# Side-chain replacements in a nanobody designed against methyltransferase E

The target was ribosomal RNA small subunit methyltransferase E from Spirochaetales.

Target sequence: MKQFVLSYEPNANGIIRLYGGDYHYLIRVRRLKTGSSFTALLPGGAETRVKILSTVDNILIGQCEGAFAPSESALPPIILFQGLPKGTKMDLIVRQAAEGGVSEIIPFESEFSTAKLKGENSQAKMTRWERIIKEARQQSGSIIPTAVKPPCTVDGVLGYWGELKKARPGGVGLLLHQDPLDKGSFHDYLYNNPEFAALAVGPEGGFSPAEAARFMAAGFKPLVMGNTILRTETAALYGAAAIRIILLESSTWALKTPEPPPASGSAS

Starting nanobody, numbered sequentially rather than by an antibody scheme: QLQLVESGGGLVQAGGSMRLSCAASGSIYFFDSGWHRQAPGKQRELVAAIFGSSTVYDDSVKGRFTISRDNTKNTVYLQMNSLKVEDTAVYYCARDLSYFIGETYWGQGTQVTVSS

The predicted pose of the binder on its target:
Amino acid sequence: MKQFVLSYEPNANGIIRLYGGDYHYLIRVRRLKTGSSFTALLPGGAETRVKILSTVDNILIGQCEGAFAPSESALPPIILFQGLPKGTKMDLIVRQAAEGGVSEIIPFESEFSTAKLKGENSQAKMTRWERIIKEARQQSGSIIPTAVKPPCTVDGVLGYWGELKKARPGGVGLLLHQDPLDKGSFHDYLYNNPEFAALAVGPEGGFSPAEAARFMAAGFKPLVMGNTILRTETAALYGAAAIRIILLESSTWALKTPEPPPASGSAS
Amino acid sequence: QLQLVESGGGLVQAGGSMRLSCAASGSIYFFDSGWHRQAPGKQRELVAAIFGSSTVYDDSVKGRFTISRDNTKNTVYLQMNSLKVEDTAVYYCARDLSYFIGETYWGQGTQVTVSS
Repeated sequence: MKQFVLSYEPNANGIIRLYGGDYHYLIRVRRLKTGSSFTALLPGGAETRVKILSTVDNILIGQCEGAFAPSESALPPIILFQGLPKGTKMDLIVRQAAEGGVSEIIPFESEFSTAKLKGENSQAKMTRWERIIKEARQQSGSIIPTAVKPPCTVDGVLGYWGELKKARPGGVGLLLHQDPLDKGSFHDYLYNNPEFAALAVGPEGGFSPAEAARFMAAGFKPLVMGNTILRTETAALYGAAAIRIILLESSTWALKTPEPPPASGSAS
Repeated sequence: QLQLVESGGGLVQAGGSMRLSCAASGSIYFFDSGWHRQAPGKQRELVAAIFGSSTVYDDSVKGRFTISRDNTKNTVYLQMNSLKVEDTAVYYCARDLSYFIGETYWGQGTQVTVSS
């Protein structure tokens, strides 16, 4: 086969990452290896050549020729801003986010985080979380190449949010708050087909009033999920799931069209 | 306004070493960062990239160049060892905040000249 269809655009450095079925097809069925090249179709239909740079750990890393813009994919990206929780709860949040097709995970130190963001980059944590993401995607079959960033501060989160909004002004930010500040719902905020959806979740102690005010001043919409108090890892999962389901229901999967008659002798 | 500031270029003798730096203003972490180079009359090419905990290198520099990152300084580095005349080019930093939402930030370019 000369052509392979990419589900997403390469990043600005021309890098793609392929897992699961795509990896299996290219590496095990097609028997390509590091240093090989293959032709791919971009989501917009343009053709590109891809040089395979690495196949370690069942991840194909390739470089596409030329410069690339971000894809307008079928589903808006979901971004999770997670206040660092105690112990190993972040590992569970990362695993479940990757299973659920969250695009990006940004851990941060909030005022009520007991885990301190101090000193250097956390290479061991990053390596562990990236392994968890890989395993979760292989188990779930997710085609979304979920990414995790090194933990940052609230200033880092809000700066990043500002840059995302510059790139995609139709993005929506949602703030899970333990005290309802408004009566908005996920559906109210998401029905208008946002360019992306961001969800901010606090640690076990939630957001301080000052932090909540900062997020809202930056444009995050506050909401509470029902009448129960959720643990932070449960809130992250439920919030991401609610966003994903609402976005999917705004697409074609929730509304079935009648199947057309088979074109020529097709079977089931 | 987010800006990238490249530094570290210049003249170096073949066999020498040089480190390029690309610092970003503020505390924003970049998911993907890379170094590209463009020799006169040639297309710009990827030299090295760092994304998450992974790194990749073009075959022509593998084993000689090392990309690294210091998040506390919001800076990405390209350590270039065993430099060859063929490494002479303008080097550009390219950094991405998001894999999916994509806004590419480019440095101004820094000249690296390797003399024999």

Every structure and binding change came from a computed assessment of the variant's interface, and none was measured.

## Variant 1: F51E

With F51E in CDR2, the nanobody was predicted to bind worse than the starting design, which remained the reference (the best design so far). Binder Phe51 had rested against target Ile15, Arg17 and Ile61, whereas glutamate found no lasting partner. Despite the nearby arginine, a carboxylate was probably a poor match for the two isoleucines.

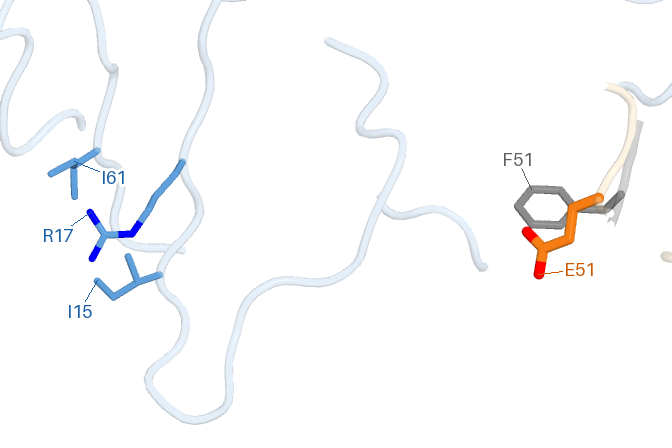
F51E near target Ile15, Arg17 and Ile61, with the old side chain in gray, the new one in orange and target residues in blue. Dashes in these pictures mark polar contacts in a single prediction; the discussion ignores those that don't recur across predictions.

## Variant 2: Y29F and E103K

The variant combining Y29F in CDR1 with E103K in CDR3 was expected to be a weaker binder and was set aside. Binder Tyr29 had packed against target Lys149 and Pro150, with a backbone hydrogen bond to Lys149, while binder Glu103 only grazed target Ala167. The variant could not be placed reliably on the target, and neither replacement could be blamed individually.

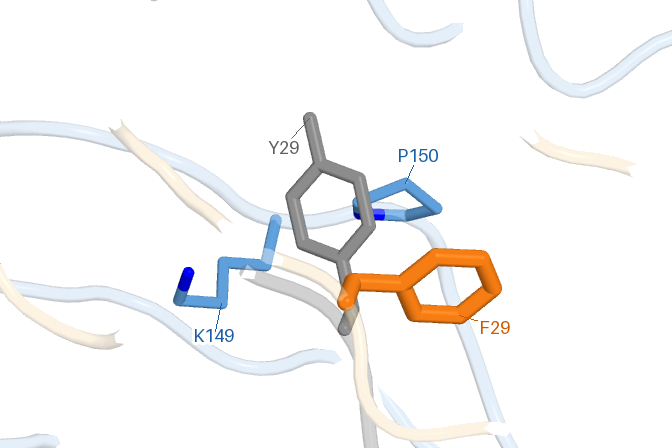
Y29F beside target Lys149 and Pro150.

## Variant 3: F51Y and V56W

Two CDR2 replacements, F51Y and V56W, gave a variant predicted to bind worse, and the reference stood. Binder Phe51 had contacted target Ile15, Arg17 and Ile61, and binder Val56 had met target Leu53 and Ile61. The added hydroxyl or the bulky indole may have disturbed this mostly nonpolar packing, but the new complex was too uncertain to tell.

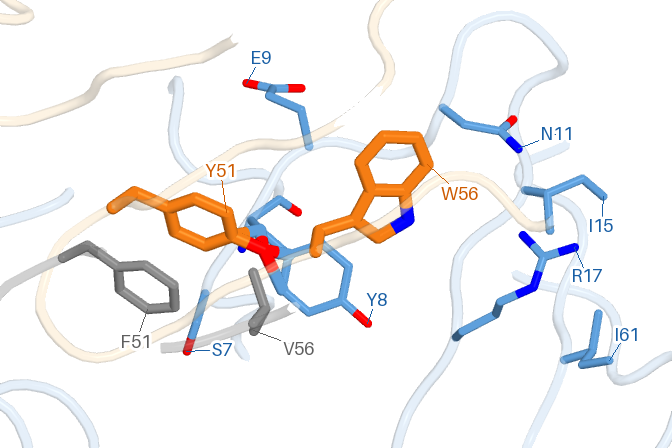
F51Y and V56W with target residues including Asn11, Ile15, Arg17 and Ile61.

## Variant 4: T104K

T104K in CDR3 was expected to make a weaker binder and was not kept. Binder Thr104 had lain against target Ala12, and no dependable binding position emerged with lysine. A long, charged side chain may have been hard to accommodate at this small contact.

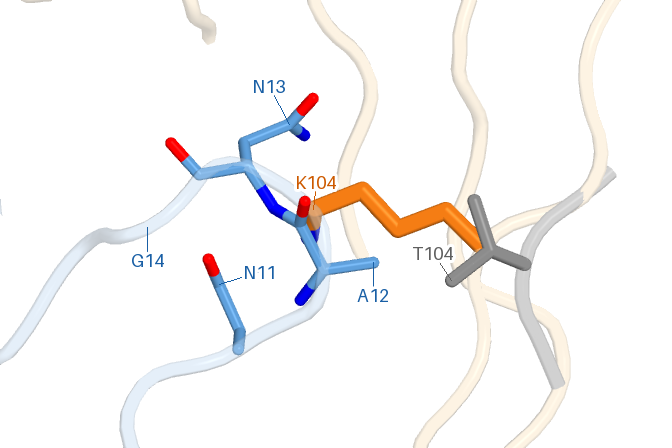
T104K laid onto the earlier design's pose, near target Asn11, Ala12, Asn13 and Gly14.

## Variant 5: I28F and Y29F

Carrying I28F and Y29F in CDR1, this variant was predicted to bind better and became the reference. Binder Ile28 had touched only target Gly159, whereas Phe28 spread along the helix over Gly156, Gly159, Tyr160 and Glu163. Glycines leave a helix face open, which plausibly suited a broad, flat ring.

Binder Phe29 kept the backbone hydrogen bond to target Lys149 and packed against Pro150 and Cys152. Elsewhere, binder Ile101 gained a backbone hydrogen bond to target Arg168, while binder Phe31 and Phe100 lost contact with target Lys149 and Glu104, respectively. The wider helix contact offered a likely explanation, although neither replacement was tested alone.

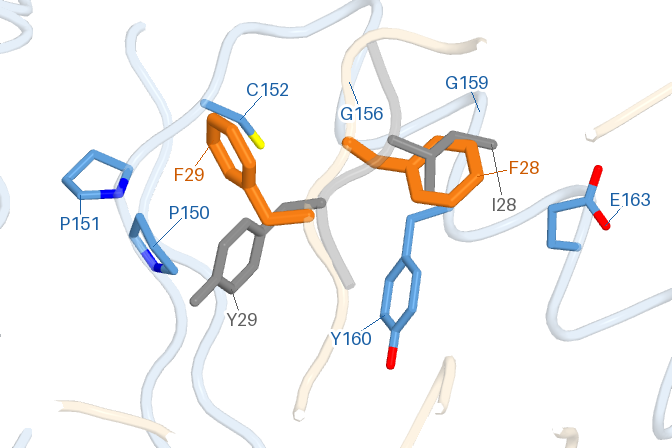
I28F and Y29F with target Pro150 to Cys152, Gly156, Gly159, Tyr160 and Glu163.

## Variant 6: S53D and S98L

A far weaker binder was expected from S53D in CDR2 together with S98L in CDR3, so both serines stayed. Binder Ser53 had formed hydrogen bonds with target Glu130, and binder Ser98 with target Glu104. The variant had no well-defined placement. Aspartate would put like charges together, and leucine has no hydroxyl to offer a carboxylate, so either could have caused the loss.

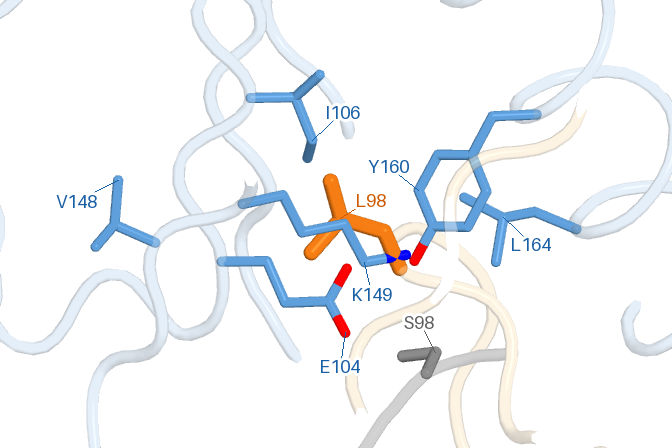
S98L laid onto the earlier design's pose, near target Glu104, Ile106, Lys149, Tyr160 and Leu164.

## Variant 7: F31L and I101R

When F31L in CDR1 was paired with I101R in CDR3, the nanobody was predicted to bind far worse, and the reference was unchanged. Binder Phe31 had touched target Ala147. Binder Ile101 had nestled among target Pro77, Leu164, Arg168 and Phe196, with a backbone hydrogen bond to Arg168.

The variant adopted a different pose in which neither new residue held a consistent contact. Arginine seemed ill suited to a largely nonpolar site bordered by another arginine, though this variant alone could not separate the two effects.

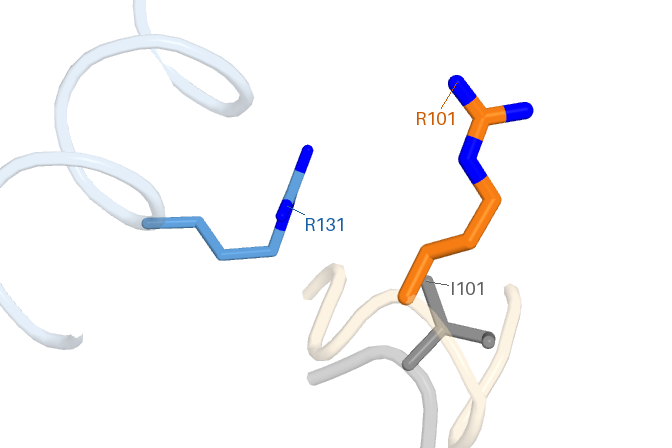
I101R with the old binder laid onto the new pose, showing target Arg131.

## Variant 8: F31L

On its own, F31L was expected to give a stronger binder, and it joined I28F and Y29F in the reference. Binder residue 31 exchanged target Ala147 for Tyr160, and neighboring binder Phe30 gained packing against target Ile106, Lys149 and Pro150. Binder Phe29 and Leu97 lost their backbone hydrogen bonds to target Lys149, and Phe29 also left Pro150.

The smaller leucine may have let CDR1 settle into nonpolar packing that outweighed those losses. This result also pointed to I101R as the damaging replacement in variant 7.

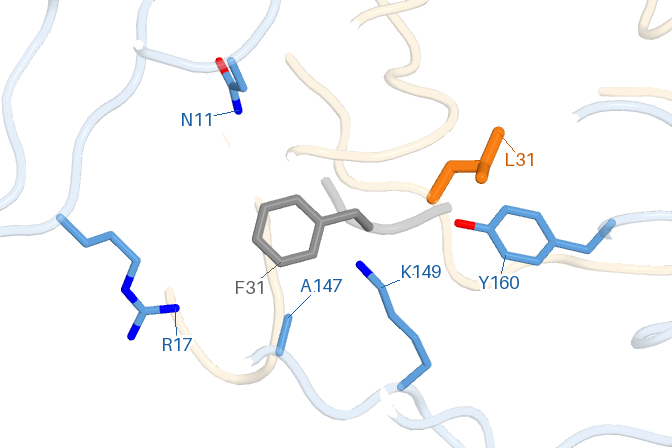
F31L with target Asn11, Arg17, Ala147, Lys149 and Tyr160.

## Variant 9: F51L and A94L

The combination of F51L in CDR2 and A94L in CDR3 was predicted to bind worse and was dropped. Binder Leu51 retained target Ile15 and Ile61 but lost Arg17, while binder Leu94 packed against target Asn13, which alanine had scarcely reached.

CDR1 also rearranged. Binder Phe29 and Leu31 recovered earlier contacts, but Phe30 lost target Ile106 and Lys149, and binder Ser27 lost target Asp155. The cost may therefore have come partly from undoing the packing gained with F31L.

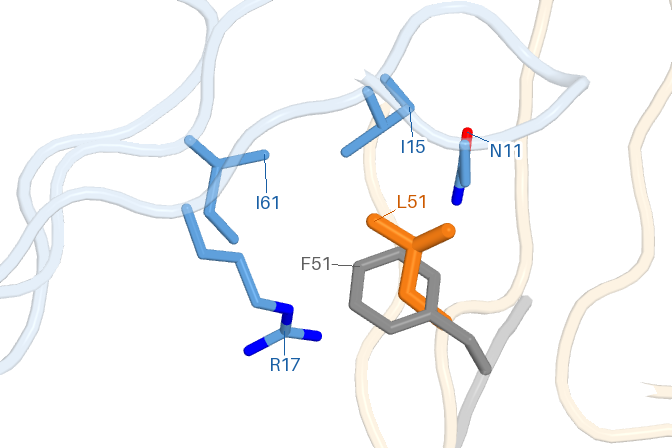
F51L beside target Asn11, Ile15, Arg17 and Ile61.

## Variant 10: F28Y and L97A

With F28Y in CDR1 and L97A in CDR3, the nanobody was expected to be a much weaker binder, and neither replacement was retained. Binder Phe28 had covered the target helix from Gly156 to Glu163. Binder Leu97 had packed against Tyr160, Glu163 and Leu164 of the same helix, with a backbone hydrogen bond to Tyr160. No reliable complex was obtained. Alanine may have left a gap, or the tyrosine hydroxyl may have lacked room or a partner.

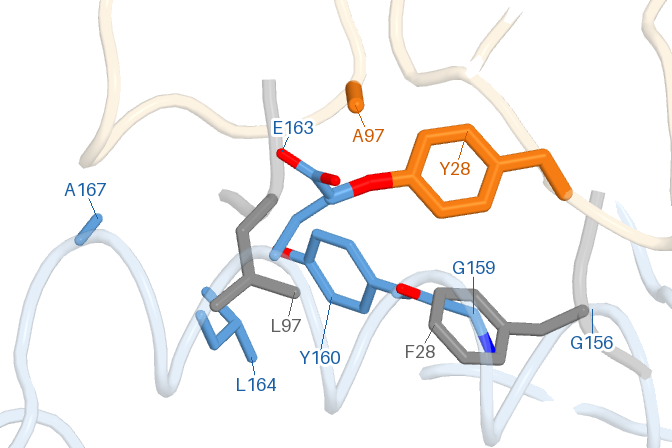
F28Y and L97A with target Gly156, Gly159, Tyr160, Glu163, Leu164 and Ala167.

## Variant 11: I101E

The CDR3 variant I101E was predicted to bind far worse and was discarded. Binder Ile101 had packed against target Leu164, Arg168 and Phe196, whereas glutamate left the nanobody's position unresolved. Although it might have paired with Arg168, the negative charge fared poorly, as the positive charge had in variant 7. This suggested that the site mainly rewarded nonpolar packing.

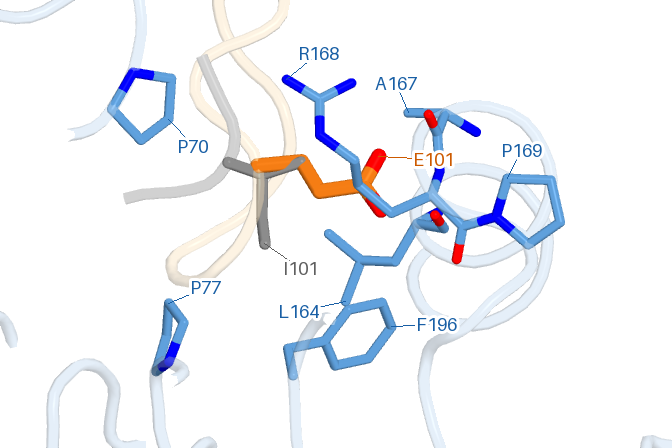
I101E laid onto the earlier design's pose, near target Pro77, Leu164, Arg168 and Phe196.

## Variant 12: G102R and E103K

The adjacent CDR3 replacements G102R and E103K were expected to yield a stronger binder, and both entered the reference. Binder Gly102 had brushed target Pro70, and Arg102 made similarly marginal contact with target Arg168. Binder Lys103 lay against target Ala167, as glutamate had. Binder Asp96 lost a hydrogen bond to target Asn13, and binder Thr104 lost target Ala12.

These contacts did not explain the gain. E103K had also appeared in variant 2, with the opposite outcome, so its own contribution remained unknown.

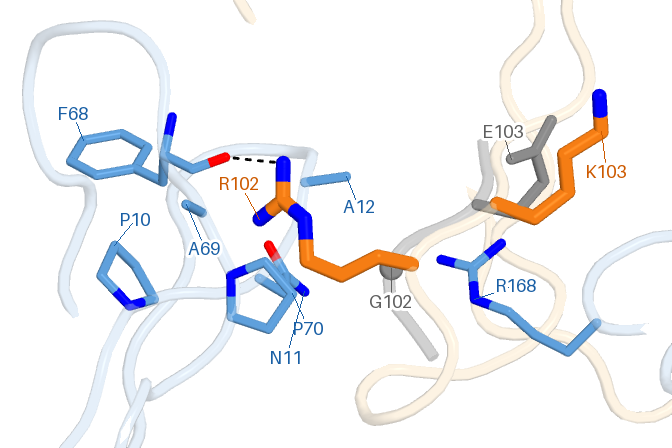
G102R and E103K with target residues including Ala12, Pro70 and Arg168.

## Variant 13: S98T and Y105I

Bearing S98T and Y105I in CDR3, the nanobody was predicted to bind much worse, and the reference stood. Binder Ser98 and Tyr105 had formed hydrogen bonds with target Glu104 and Glu163, respectively. The variant's placement was too uncertain to assign contacts. Isoleucine could not reproduce the tyrosine's bond, while threonine kept a hydroxyl but added a methyl group that might have crowded the site.

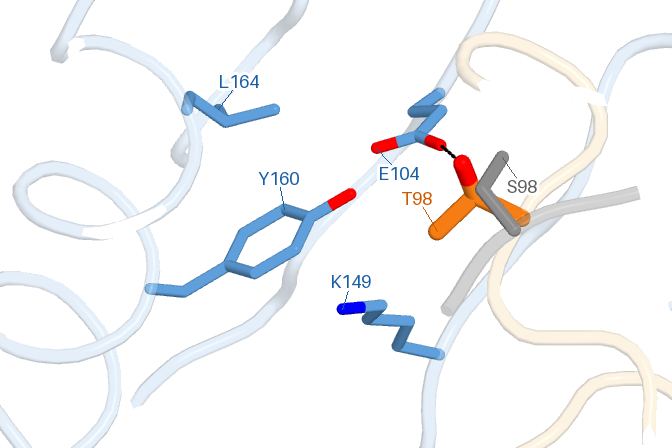
S98T near target Glu104, Lys149, Tyr160 and Leu164.

## Variant 14: L31I

L31I in CDR1 was expected to produce a far weaker binder, so leucine was retained. Binder Ile31 contacted target Ala147 instead of Tyr160, and the pose shifted. Binder Leu2 lost its backbone hydrogen bond to target Glu163, and binder Ser27 lost its hydrogen bond and packing with target Asp155.

New contacts from binder Gln1, Asn71 and Leu97 to target Lys166, Pro150 and Lys149, respectively, apparently did not compensate. Because leucine and isoleucine are isomers, branching close to the backbone probably mattered more than size.

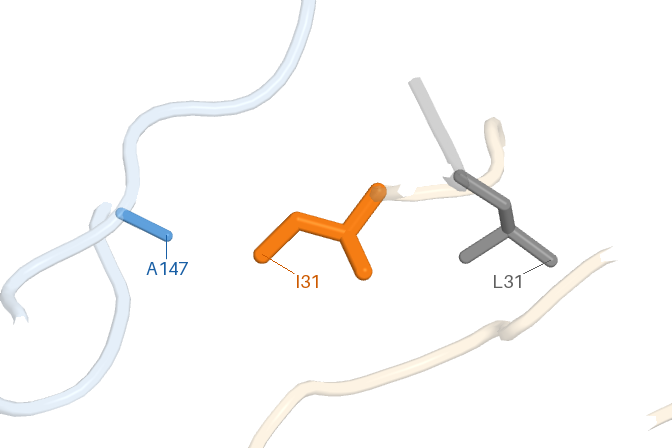
L31I with the old binder laid onto the new pose, showing target Ala147.

## Variant 15: Y105R

After the CDR3 replacement Y105R, the nanobody was predicted to bind far worse, and the change was rejected. Binder Arg105 formed a salt bridge with target Glu163 in place of the tyrosine's hydrogen bond, but the nanobody moved on the target.

Binder Phe29, Leu31 and Asn71 gained contacts with target Lys149, Ala147 and Pro150, respectively. As in variant 14, binder Leu2 lost its bond to target Glu163, and binder Ser27 left target Asp155. A favorable local charge pair seemed insufficient to offset the wider rearrangement.

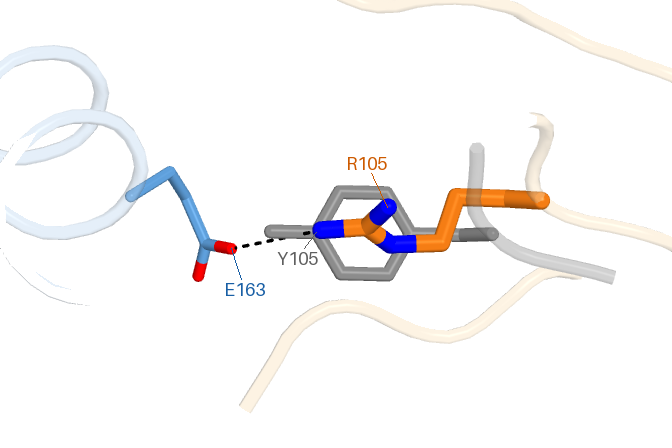
Y105R beside target Glu163.

## Final design: I28F, Y29F, F31L, G102R and E103K

Variant 12 was the best design overall. It was predicted to bind far better than the starting nanobody, and its interface was modelled with confidence.

Final sequence: QLQLVESGGGLVQAGGSMRLSCAASGSFFFLDSGWHRQAPGKQRELVAAIFGSSTVYDDSVKGRFTISRDNTKNTVYLQMNSLKVEDTAVYYCARDLSYFIRKTYWGQGTQVTVSS

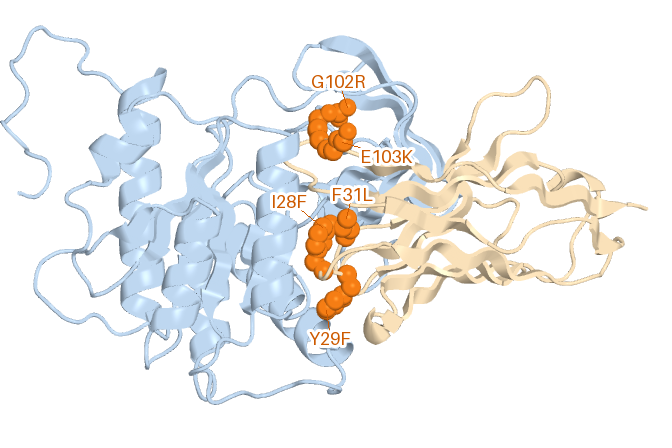
The whole final complex, with the target in pale blue, the binder in pale orange and side chains that differ from the start as orange spheres.

## What the predictions favored

The predictions favored nonpolar side chains of the appropriate shape against the target helix spanning Asp155 to Ala167 and the surface beside it. In CDR1, this meant aromatic Phe28 over the helix glycines, Phe29 and Phe30 against target Pro150 and Cys152, and leucine, rather than phenylalanine or isoleucine, at position 31. In CDR3, aliphatic Leu97 lay along the helix, Ile101 met target Leu164, Arg168 and Phe196, and aromatic Tyr99 and Phe100 covered the area around target Pro145.

Around this packing, the favored design kept hydroxyl-bearing Ser53, Ser98 and Tyr105 opposite target Glu130, Glu104 and Glu163. Binder Asp32 formed a salt bridge with target Lys149, and binder Leu2 and Ser27 made hydrogen bonds to the helix. Binder Arg102 and Lys103 were favored as a pair, for no evident structural reason. Binder Phe51 lay outside the final interface, although every variant that replaced it was predicted to bind worse.

The predictions argued against charge at binder position 101, isoleucine at 31 and arginine at 105. With less certainty, because the replacements came in pairs, they also disfavored adding a hydroxyl at 28, shortening Leu97 or altering the serines that faced target glutamates.